Recognition of an SMI1/KNR4 family protein by a minibinder

The target is an SMI1/KNR4 family protein from Actinomycetes.

Target sequence: MDTDSTGNPPTTTADRLARIDEVLTLPFPAGEESEDSGARSSGPGHHLLILRASQDFWDDRSPEVVEPAEQEIEVEFSALATALSERWGEPETVDLWPFLDRDDDAGVAPEPIGQLCNLAGSMQVWRVPGGTRWLGLAVGQADPEFPIWLLAGVGESAILPG

Starting binder sequence: DLKLTIFYNQLDKRLKKKYSKEEREEVKELFKEFMKALKAGDPAMAELYLGKFASKARELIKEINDKKLEKMFENLYKAEQKELEKLEAQ

Backbone model:
């Protein structure tokens, strides 16, 4: 007897892989758009999505609250990164911090890197076989008060550094 | 909400160029209260804090003289204001 899908929330590595695969089939839209849930934002040449969110920390940022939330998401990141590496080979580590210091007039970081650099210090990047896209995986947080996010970004291979 | 959080990050990135952490703290607290009111399903309170957030953010944006940021901010503010009006009119 099949389990009702409404009674089984998407909390597994398999579910996150399926969401990544689904998003990878989506064309890049001509303008900015968002999923109604707020978990995906897309635009020209990019998709950015939340695969997991912790609670926020507006009211309690003590180590006893933050560290377990971080650890849980780091475990989920590692499981997902391992699964992606089995599919697509070893990732590259991309340092996002250099993009924070860019002058807006001298050059805007190509999306989704422009958004990701405000959320995470680095990401693991795989070039997706059979096309011109990459998938980046990161653990990010806008500021200590905001939720910790497990993030995936999709972009064009031409924009990758190096 | 990814869109709202990203907008706040972009605003704060531009404000950091001119303002100290202390000077930006009020904008951050107002955004916090707006987000809390949205999460609580209280559109009247969310509208109140969105208005306060917008008023303070405009003061800081004006001093930077960044027309692109000003336009982006006003577009987002209008969109959120319309959404809240729909919820209140229910």
């Amino acid at each position: 007897m099949d389990t009702d899908s409404t009674g089984n929330p998407p909390t597994t590595t398999a579910d996150r892989l399926a969401r990544i695969d689904e998003v990878l089939t989506l064309p890049f839209p001509a303008g900015e758009e968002s999923e109604d849930s707020g978990a995906r934002s897309s635009g020209p040449g990019h998709h950015l999505l939340i695969l997991r969110a912790s609670q926020d920390f507006w009211d309690d940022r003590s180590p006893e609250v933050v560290e377990p939330a971080e650890q849980e998401i780091e475990v989920e990141f590692s499981a997902l990164a391992t699964a992606l590496s089995e599919r697509w080979g070893e990732p590259e580590t991309v340092d996002l911090w250099p993009f924070l210091d860019r002058d807006d007039d001298a050059g805007v970081a190509p999306e989704p890197i422009g958004q990701l650099c405000n959320l995470a210090g680095s990401m693991q990047v795989w070039r997706v076989p059979g096309g011109t896209r990459w998938l980046g995986l990161a653990v990010g947080q806008a500021d200590p008060e905001f939720p910790i996010w497990l993030l995936a970004g999709v972009g064009e291979s031409a924009i990758l550094p190096g | 909400d990814l869109k709202l959080t990203i907008f706040y990050n972009q605003l704060d990135k531009r404000l950091k160029k001119k303002y100290s952490k202390e000077e930006r703290e009020e904008v951050k607290e107002l955004f916090k209260e707006f987000m809390k009111a949205l999460k609580a399903g209280d559109p009247a309170m969310a509208e109140l804090y969105l208005g306060k957030f917008a008023s303070k953010a405009r003061e800081l944006i004006k001093e930077i003289n960044d027309k692109k940021l000003e336009k982006m901010f006003e577009n987002l503010y209008k969109a959120e204001q319309k959404e809240l009006e729909k919820l209140e009119a229910q």

Nothing here is measured in a laboratory: every structure and every effect on binding is a computational prediction.

1. The p.Lys13Met, p.Lys32Asn mutant is predicted to lose affinity relative to the template, meaning the best binder so far, here the starting sequence. In the template, binder Lys13 in helix 1 only grazes target Phe99, Leu100 and Asn118, while Lys32 in helix 2 rests against target Trp58. The mutant has no reliable bound pose. Removing two positive charges opposite an acidic target may be the cost, but the mutations cannot be judged separately.

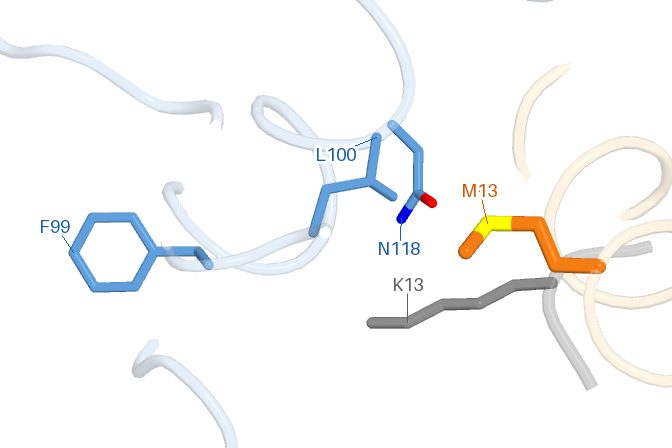
Binder p.Lys13Met beside target Phe99, Leu100 and Asn118, with the old side chain gray, the new one orange and target residues blue. In every panel, a dashed line is a polar contact in that particular model; the discussion ignores those that don't recur across predictions.

2. The binder bearing p.Tyr8Met and p.Lys13Glu is expected to stick to the target less well than the template. Binder Tyr8, in helix 1, originally lays its ring against target Phe146; the mutant cannot be placed with confidence. Methionine gives up that aromatic pairing, and glutamate reverses a charge near the target's acidic loops. Either could be responsible.

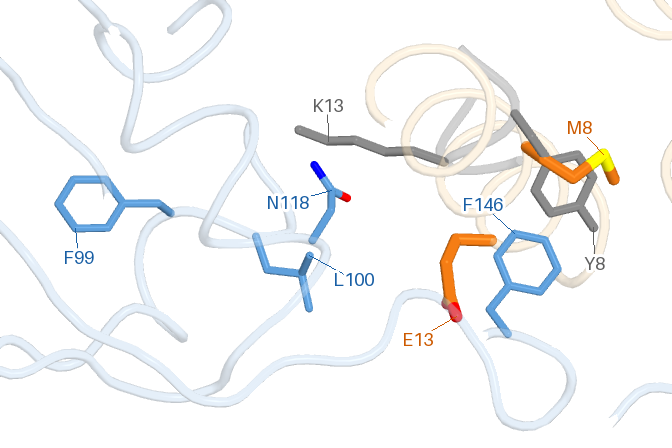
Binder p.Lys13Glu and p.Tyr8Met with target Phe99, Leu100, Asn118 and Phe146.

3. The complex formed with p.Asp1Ile, p.Leu2Gln, p.Ile6Val and p.Phe31Tyr is predicted to be looser than with the template. Before mutation, binder Asp1 hardly reaches target Gly38, Ile6 meets target Gln115, and Phe31 meets target Phe146. Binder Leu2 forms a backbone hydrogen bond with target Gly38 and nestles among the target's strand residues Arg40, Ser41, Leu48, Ile50 and Trp149. A polar glutamine in this largely hydrophobic site is a reasonable suspect, though four mutations and no dependable pose leave the cause open.

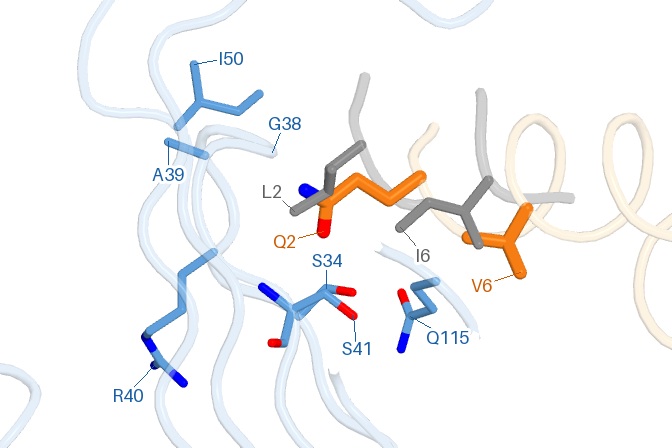
Binder p.Leu2Gln and p.Ile6Val, laid onto the template's pose, near target Gly38, Arg40, Ser41, Ile50 and Gln115.

4. With p.Lys28Tyr, predicted binding to the target gets worse. The template's Lys28, in helix 2, forms salt bridges with target Asp143 and Glu145, and the mutant yields no trustworthy pose. Tyrosine cannot pair with these carboxylates as lysine does, so the lost charge, the bulk of the ring, or both probably account for the decline.

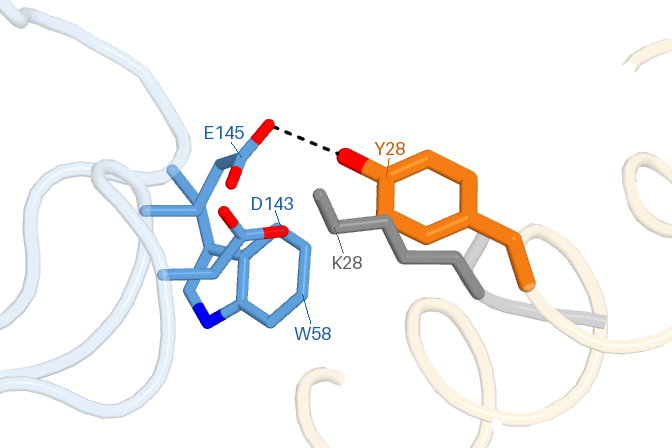
Binder p.Lys28Tyr with target Trp58, Asp143 and Glu145.

5. The modelled interface after p.Ile6Thr and p.Lys17Gly is plausibly less stable than the template's. Both positions lie in binder helix 1, where Ile6 contacts target Gln115 and Lys17 pairs with target Asp104. Again no convincing pose emerges. Threonine offers less hydrophobic surface, while glycine removes the charge and tends to destabilize helices; their shares in the loss are unknown.

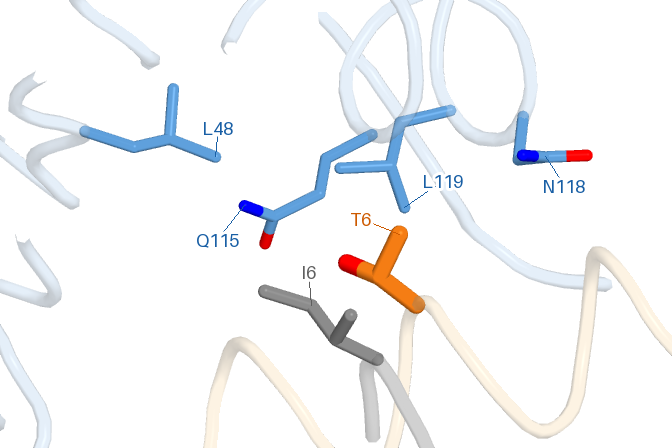
Binder p.Ile6Thr with target Leu48, Gln115, Asn118 and Leu119.

6. Against the template, p.Asn9Ala with p.Lys13Arg is predicted to bind far more strongly. In helix 1, binder Asn9 contacts target Asn118 and Ala142, whereas Ala9 keeps only Ala142. Arg13 settles against target Leu100, which lysine merely brushed. Elsewhere, binder Gln10 reaches target Asn118, and binder Lys3 gains contact with target Ser41 and a salt bridge to target Glu32. A small, helix-favoring alanine and a longer basic side chain may together seat the helix better. Both mutations enter the template.

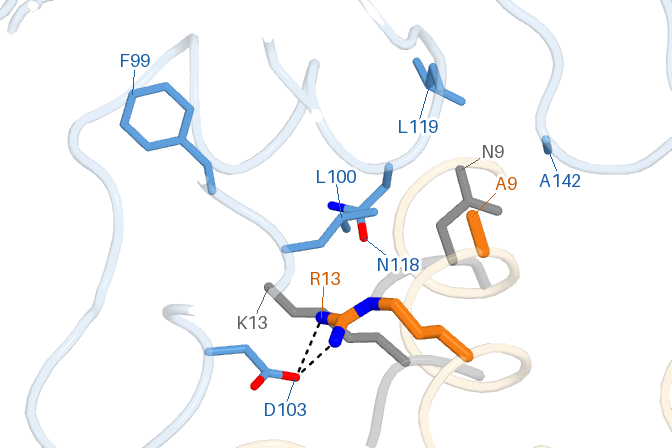
Binder p.Lys13Arg and p.Asn9Ala with target Leu100, Asp103, Asn118 and Ala142.

7. The p.Leu2Ile, p.Tyr8Phe mutant loses affinity in the prediction. Binder Ile2 retains target Leu48, Ile50 and Trp149, but trades Arg40 for Ser41 and lacks leucine's backbone hydrogen bond to Gly38. Binder Phe8 still contacts target Phe146, now without a hydroxyl. Branching close to the backbone may suit position 2 poorly, although the missing hydroxyl could also matter.

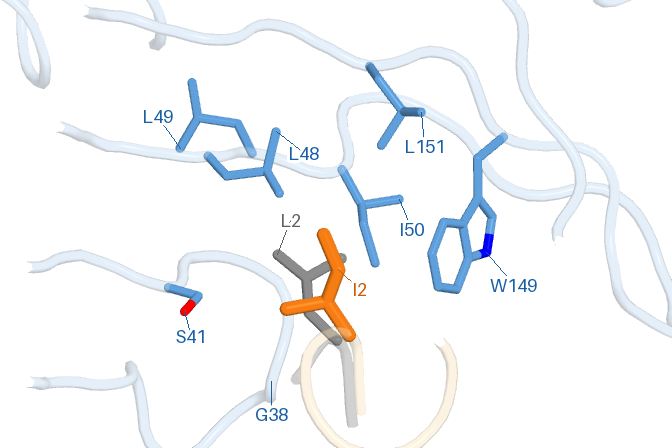
Binder p.Leu2Ile among target Gly38, Ser41, Leu48, Ile50 and Trp149.

8. The binder bearing p.Gln10Arg is predicted to stick to the target better than the template. Binder Gln10 lies against target Asn118; Arg10 instead forms salt bridges with target Asp103 and Glu111. Further along helix 1, Arg13 and Lys17 gain salt bridges to target Asp104, and Arg14 comes to rest against it. This single mutation suggests that the acidic patch rewards a long, positive side chain. Arg10 is carried forward.

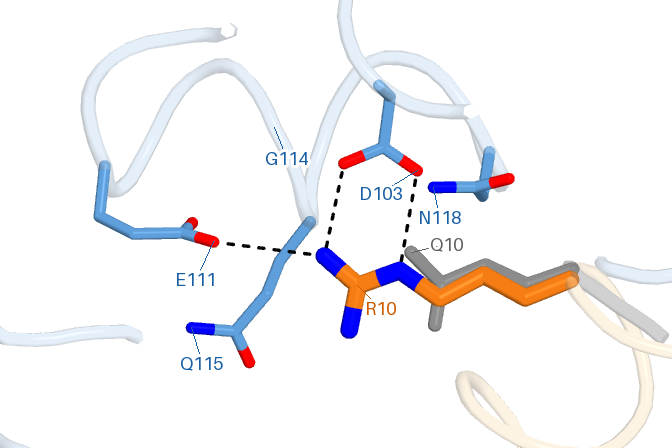
Binder p.Gln10Arg with target Asp103, Glu111, Gln115 and Asn118.

9. The complex formed with p.Arg13Ala and p.Arg14Asp is predicted to be far looser than with the template. Binder Arg13 contacts target Leu100, pairs with Asp103 and Asp104, and hydrogen-bonds to Asn118; alanine keeps only a glancing contact with Asn118. Binder Arg14 holds target Asp104 through both a salt bridge and a hydrogen bond to its backbone, while aspartate finds no lasting partner. Binder Arg10 also loses target Asp103, and Lys3 loses target Glu32 and Ser41. Dismantling the basic cluster and placing an acid opposite acids probably explains the size of the loss.

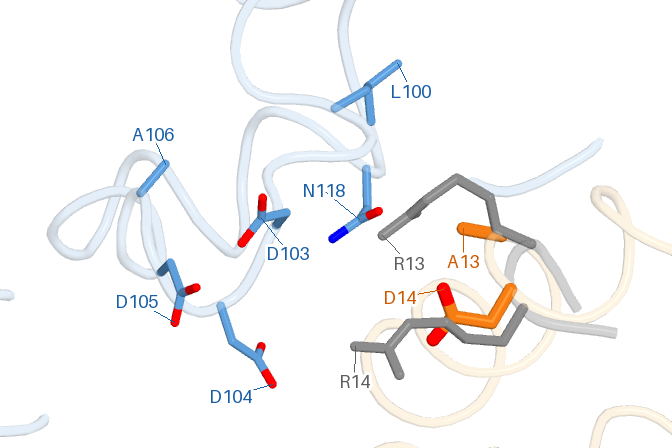
Binder p.Arg13Ala and p.Arg14Asp with target Leu100, Asp103, Asp104 and Asn118.

10. Turning to p.Leu2Ile with p.Tyr8Arg, predicted binding falls below the template's. Binder Ile2 touches the same target residues as Leu2 does here. Arg8 keeps tyrosine's contact with target Phe146 and adds salt bridges to Asp143 and Glu145. However, binder Arg13 loses its salt bridge to target Asp104, Arg14 no longer rests against that residue, and Lys28 leaves target Trp58. New salt bridges thus do not guarantee a gain. Both Ile2 mutants fare worse, but each also replaces Tyr8, so neither position can be singled out.

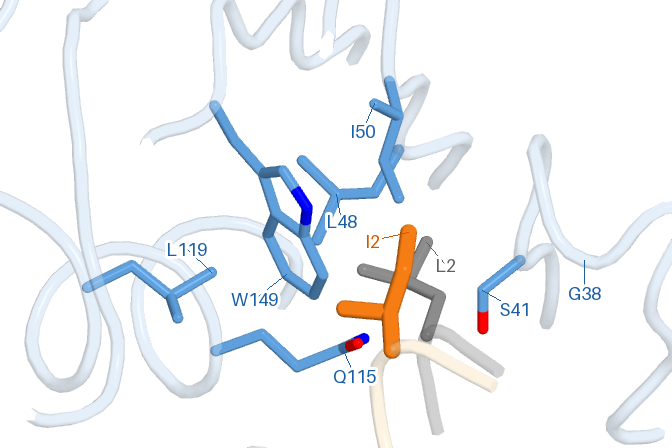
Binder p.Leu2Ile with target Ser41, Leu48, Ile50 and Trp149.

11. The modelled interface after p.Ile6Phe is plausibly less stable than the template's. Binder Ile6 sits against Gln115 and Leu119 of a target helix. Phenylalanine keeps Leu119 but leaves Gln115 for Leu48 and Trp149 on the strands. Binder Ala9 gains target Asn118 and Leu119, while Arg14 stops resting against target Asp104. The larger ring may shift helix 1 unfavorably despite its added hydrophobic contacts.

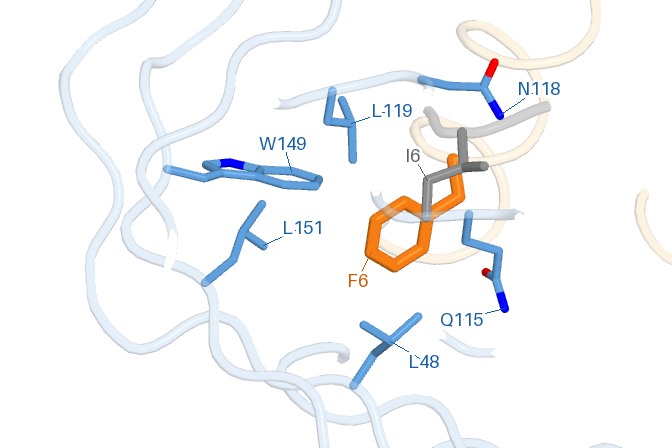
Binder p.Ile6Phe with target Leu48, Gln115, Leu119 and Trp149.

12. Compared with the template, p.Met35Leu with p.Asp66Ser is predicted to bind more strongly. Neither original residue makes a persistent target contact. Binder Leu35, in helix 2, now meets target Phe146, and Ser66, in a loop, hydrogen-bonds to target Asp105. Binder Arg10 gains target Gln115, while Arg13 and Lys68 hydrogen-bond to the backbone of target Leu100 and Asp103, respectively. Better hydrophobic cover and removal of an acid near the acidic loop are both credible contributors. The pair joins the template.

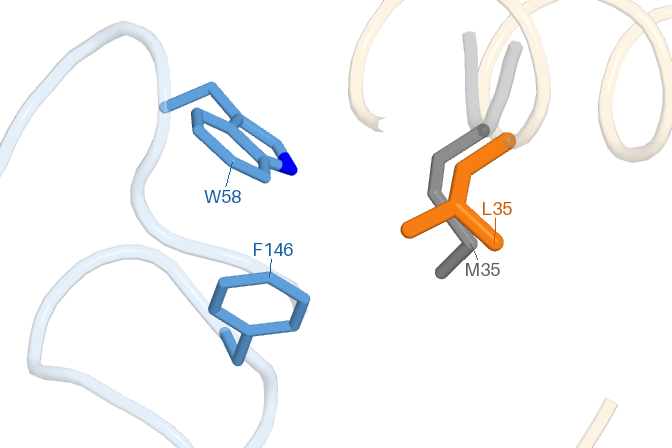
Binder p.Met35Leu with target Trp58 and Phe146.

13. The p.Lys3Leu, p.Ala9Val, p.Lys28Leu, p.Leu35Asn mutant is predicted to keep about the template's affinity. Binder Leu3 retains target Ser41 but loses the salt bridge to Glu32, and Val9 adds target Asn118 to Ala142. Binder Leu28 gives up the salt bridges to target Asp143 and Glu145, lying instead against Trp58 and Phe146. Binder Asn35 leaves target Phe146 and scarcely reaches Trp58. Elsewhere, binder Lys36 pairs with target Asp59, while Arg13 loses target Leu100. Gains and losses may cancel, with Leu28 perhaps replacing Leu35 on Phe146. The charge at position 28 appears dispensable in this setting. The template is unchanged.

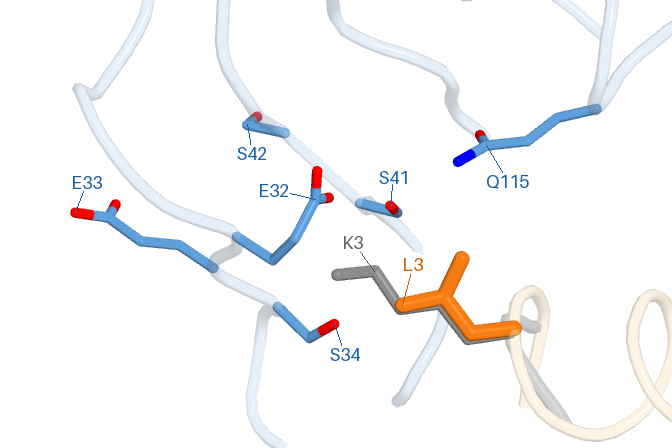
Binder p.Lys3Leu with target Glu32, Ser41 and Gln115.

14. The binder bearing p.Lys32Ile is expected to stick to the target about as well as the template. Binder Ile32 keeps lysine's contact with target Trp58 and adds Glu145. Hydrogen bonds appear from binder Leu2 to target Gly38 and from binder Tyr8 to target Asp143, but binder Lys3, Ala9 and Arg10 lose contact with target Ser41, Ala142 and Gln115, respectively. A hydrocarbon surface seems sufficient beside Trp58, without a clear advantage. The template keeps Lys32.

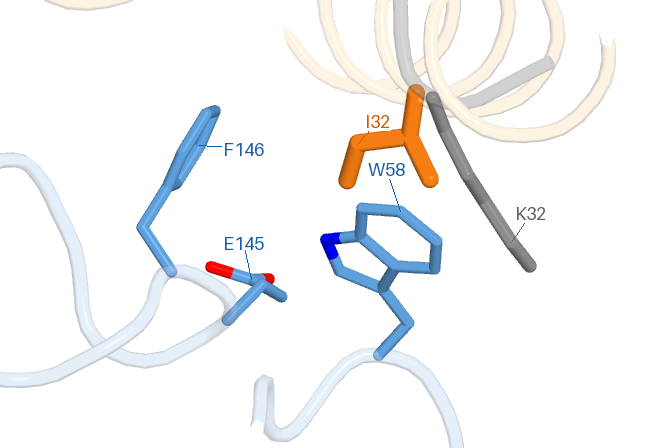
Binder p.Lys32Ile with target Trp58, Glu145 and Phe146.

15. The complex formed with p.Asp1Ser, p.Lys16Arg, p.Lys32Ile and p.Asn65Asp is predicted to be tighter than with the template. Binder Ser1 rests against target Gly38, which aspartate only grazed. In helix 1, Arg16 forms a salt bridge to target Asp143, where lysine had no steady partner. Binder Ile32 extends from target Trp58 to Glu145 and Phe146, while Asp65 loses asparagine's faint contact with target Asp105. The Leu2 and Tyr8 hydrogen bonds of mutant 14 recur, though binder Lys3 loses target Glu32 and Ser41, and Thr5 loses target Phe146. Since p.Lys32Ile alone is neutral, the gain probably needs another mutation, plausibly Arg16, although none is isolated. All four are kept.

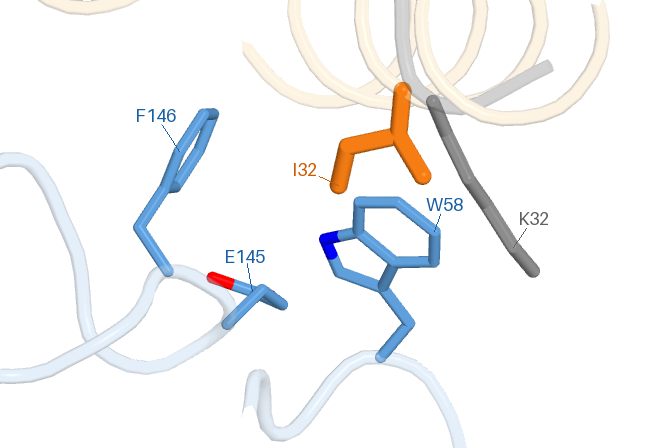
Binder p.Lys32Ile, in the four-mutation binder, with target Trp58, Glu145 and Phe146.

Mutant 15 is the best design overall, with a confidently modelled interface and predicted binding far better than the starting binder's. It carries p.Asp1Ser, p.Asn9Ala, p.Gln10Arg, p.Lys13Arg, p.Lys16Arg, p.Lys32Ile, p.Met35Leu, p.Asn65Asp and p.Asp66Ser.

Final binder sequence: SLKLTIFYARLDRRLRKKYSKEEREEVKELFIEFLKALKAGDPAMAELYLGKFASKARELIKEIDSKKLEKMFENLYKAEQKELEKLEAQ

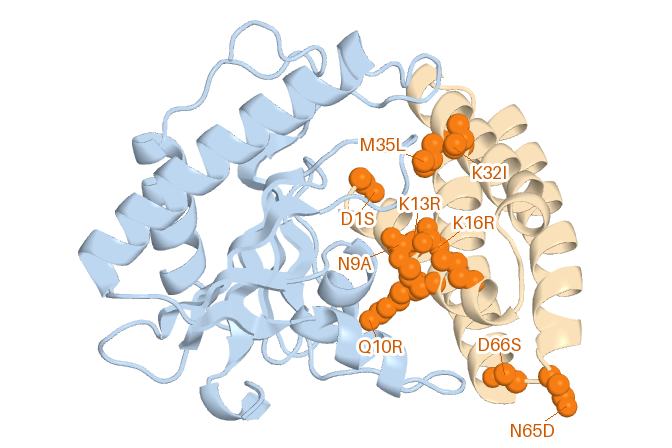
The whole final complex, with the target pale blue, the binder pale orange and side chains that differ from the start as orange spheres.

The predictions favor a binder that combines fitted hydrophobic contacts with positive charge facing the target's acidic loops. In helix 1, they favor Leu2 against target Leu48, Ile50 and Trp149, Ile6 against Gln115 and Leu119, Tyr8 against Phe146 and Asp143, and a small nonpolar residue at position 9. Arginines carry the charged contacts: in the final model, binder Arg10 pairs with target Glu111, Arg14 with Asp103 and Arg16 with Asp143, while Arg13 lies against Leu100 and hydrogen-bonds to the backbone of Asn118 and Ala142. In helix 2, binder Phe31, Ile32 and Leu35 together cover target Trp58 and Phe146, flanked by Lys28, Lys36 and Lys39 pairing with target Asp143 and Glu145, Asp59, and Asp56, respectively.

The predictions disfavor phenylalanine at binder position 6, tyrosine at position 28 and, most strongly, the joint loss of Arg13 and Arg14. Replacing Leu2 or Tyr8, or putting an acid at position 13 or 14, also appears unfavorable, although that evidence comes only from combined mutations.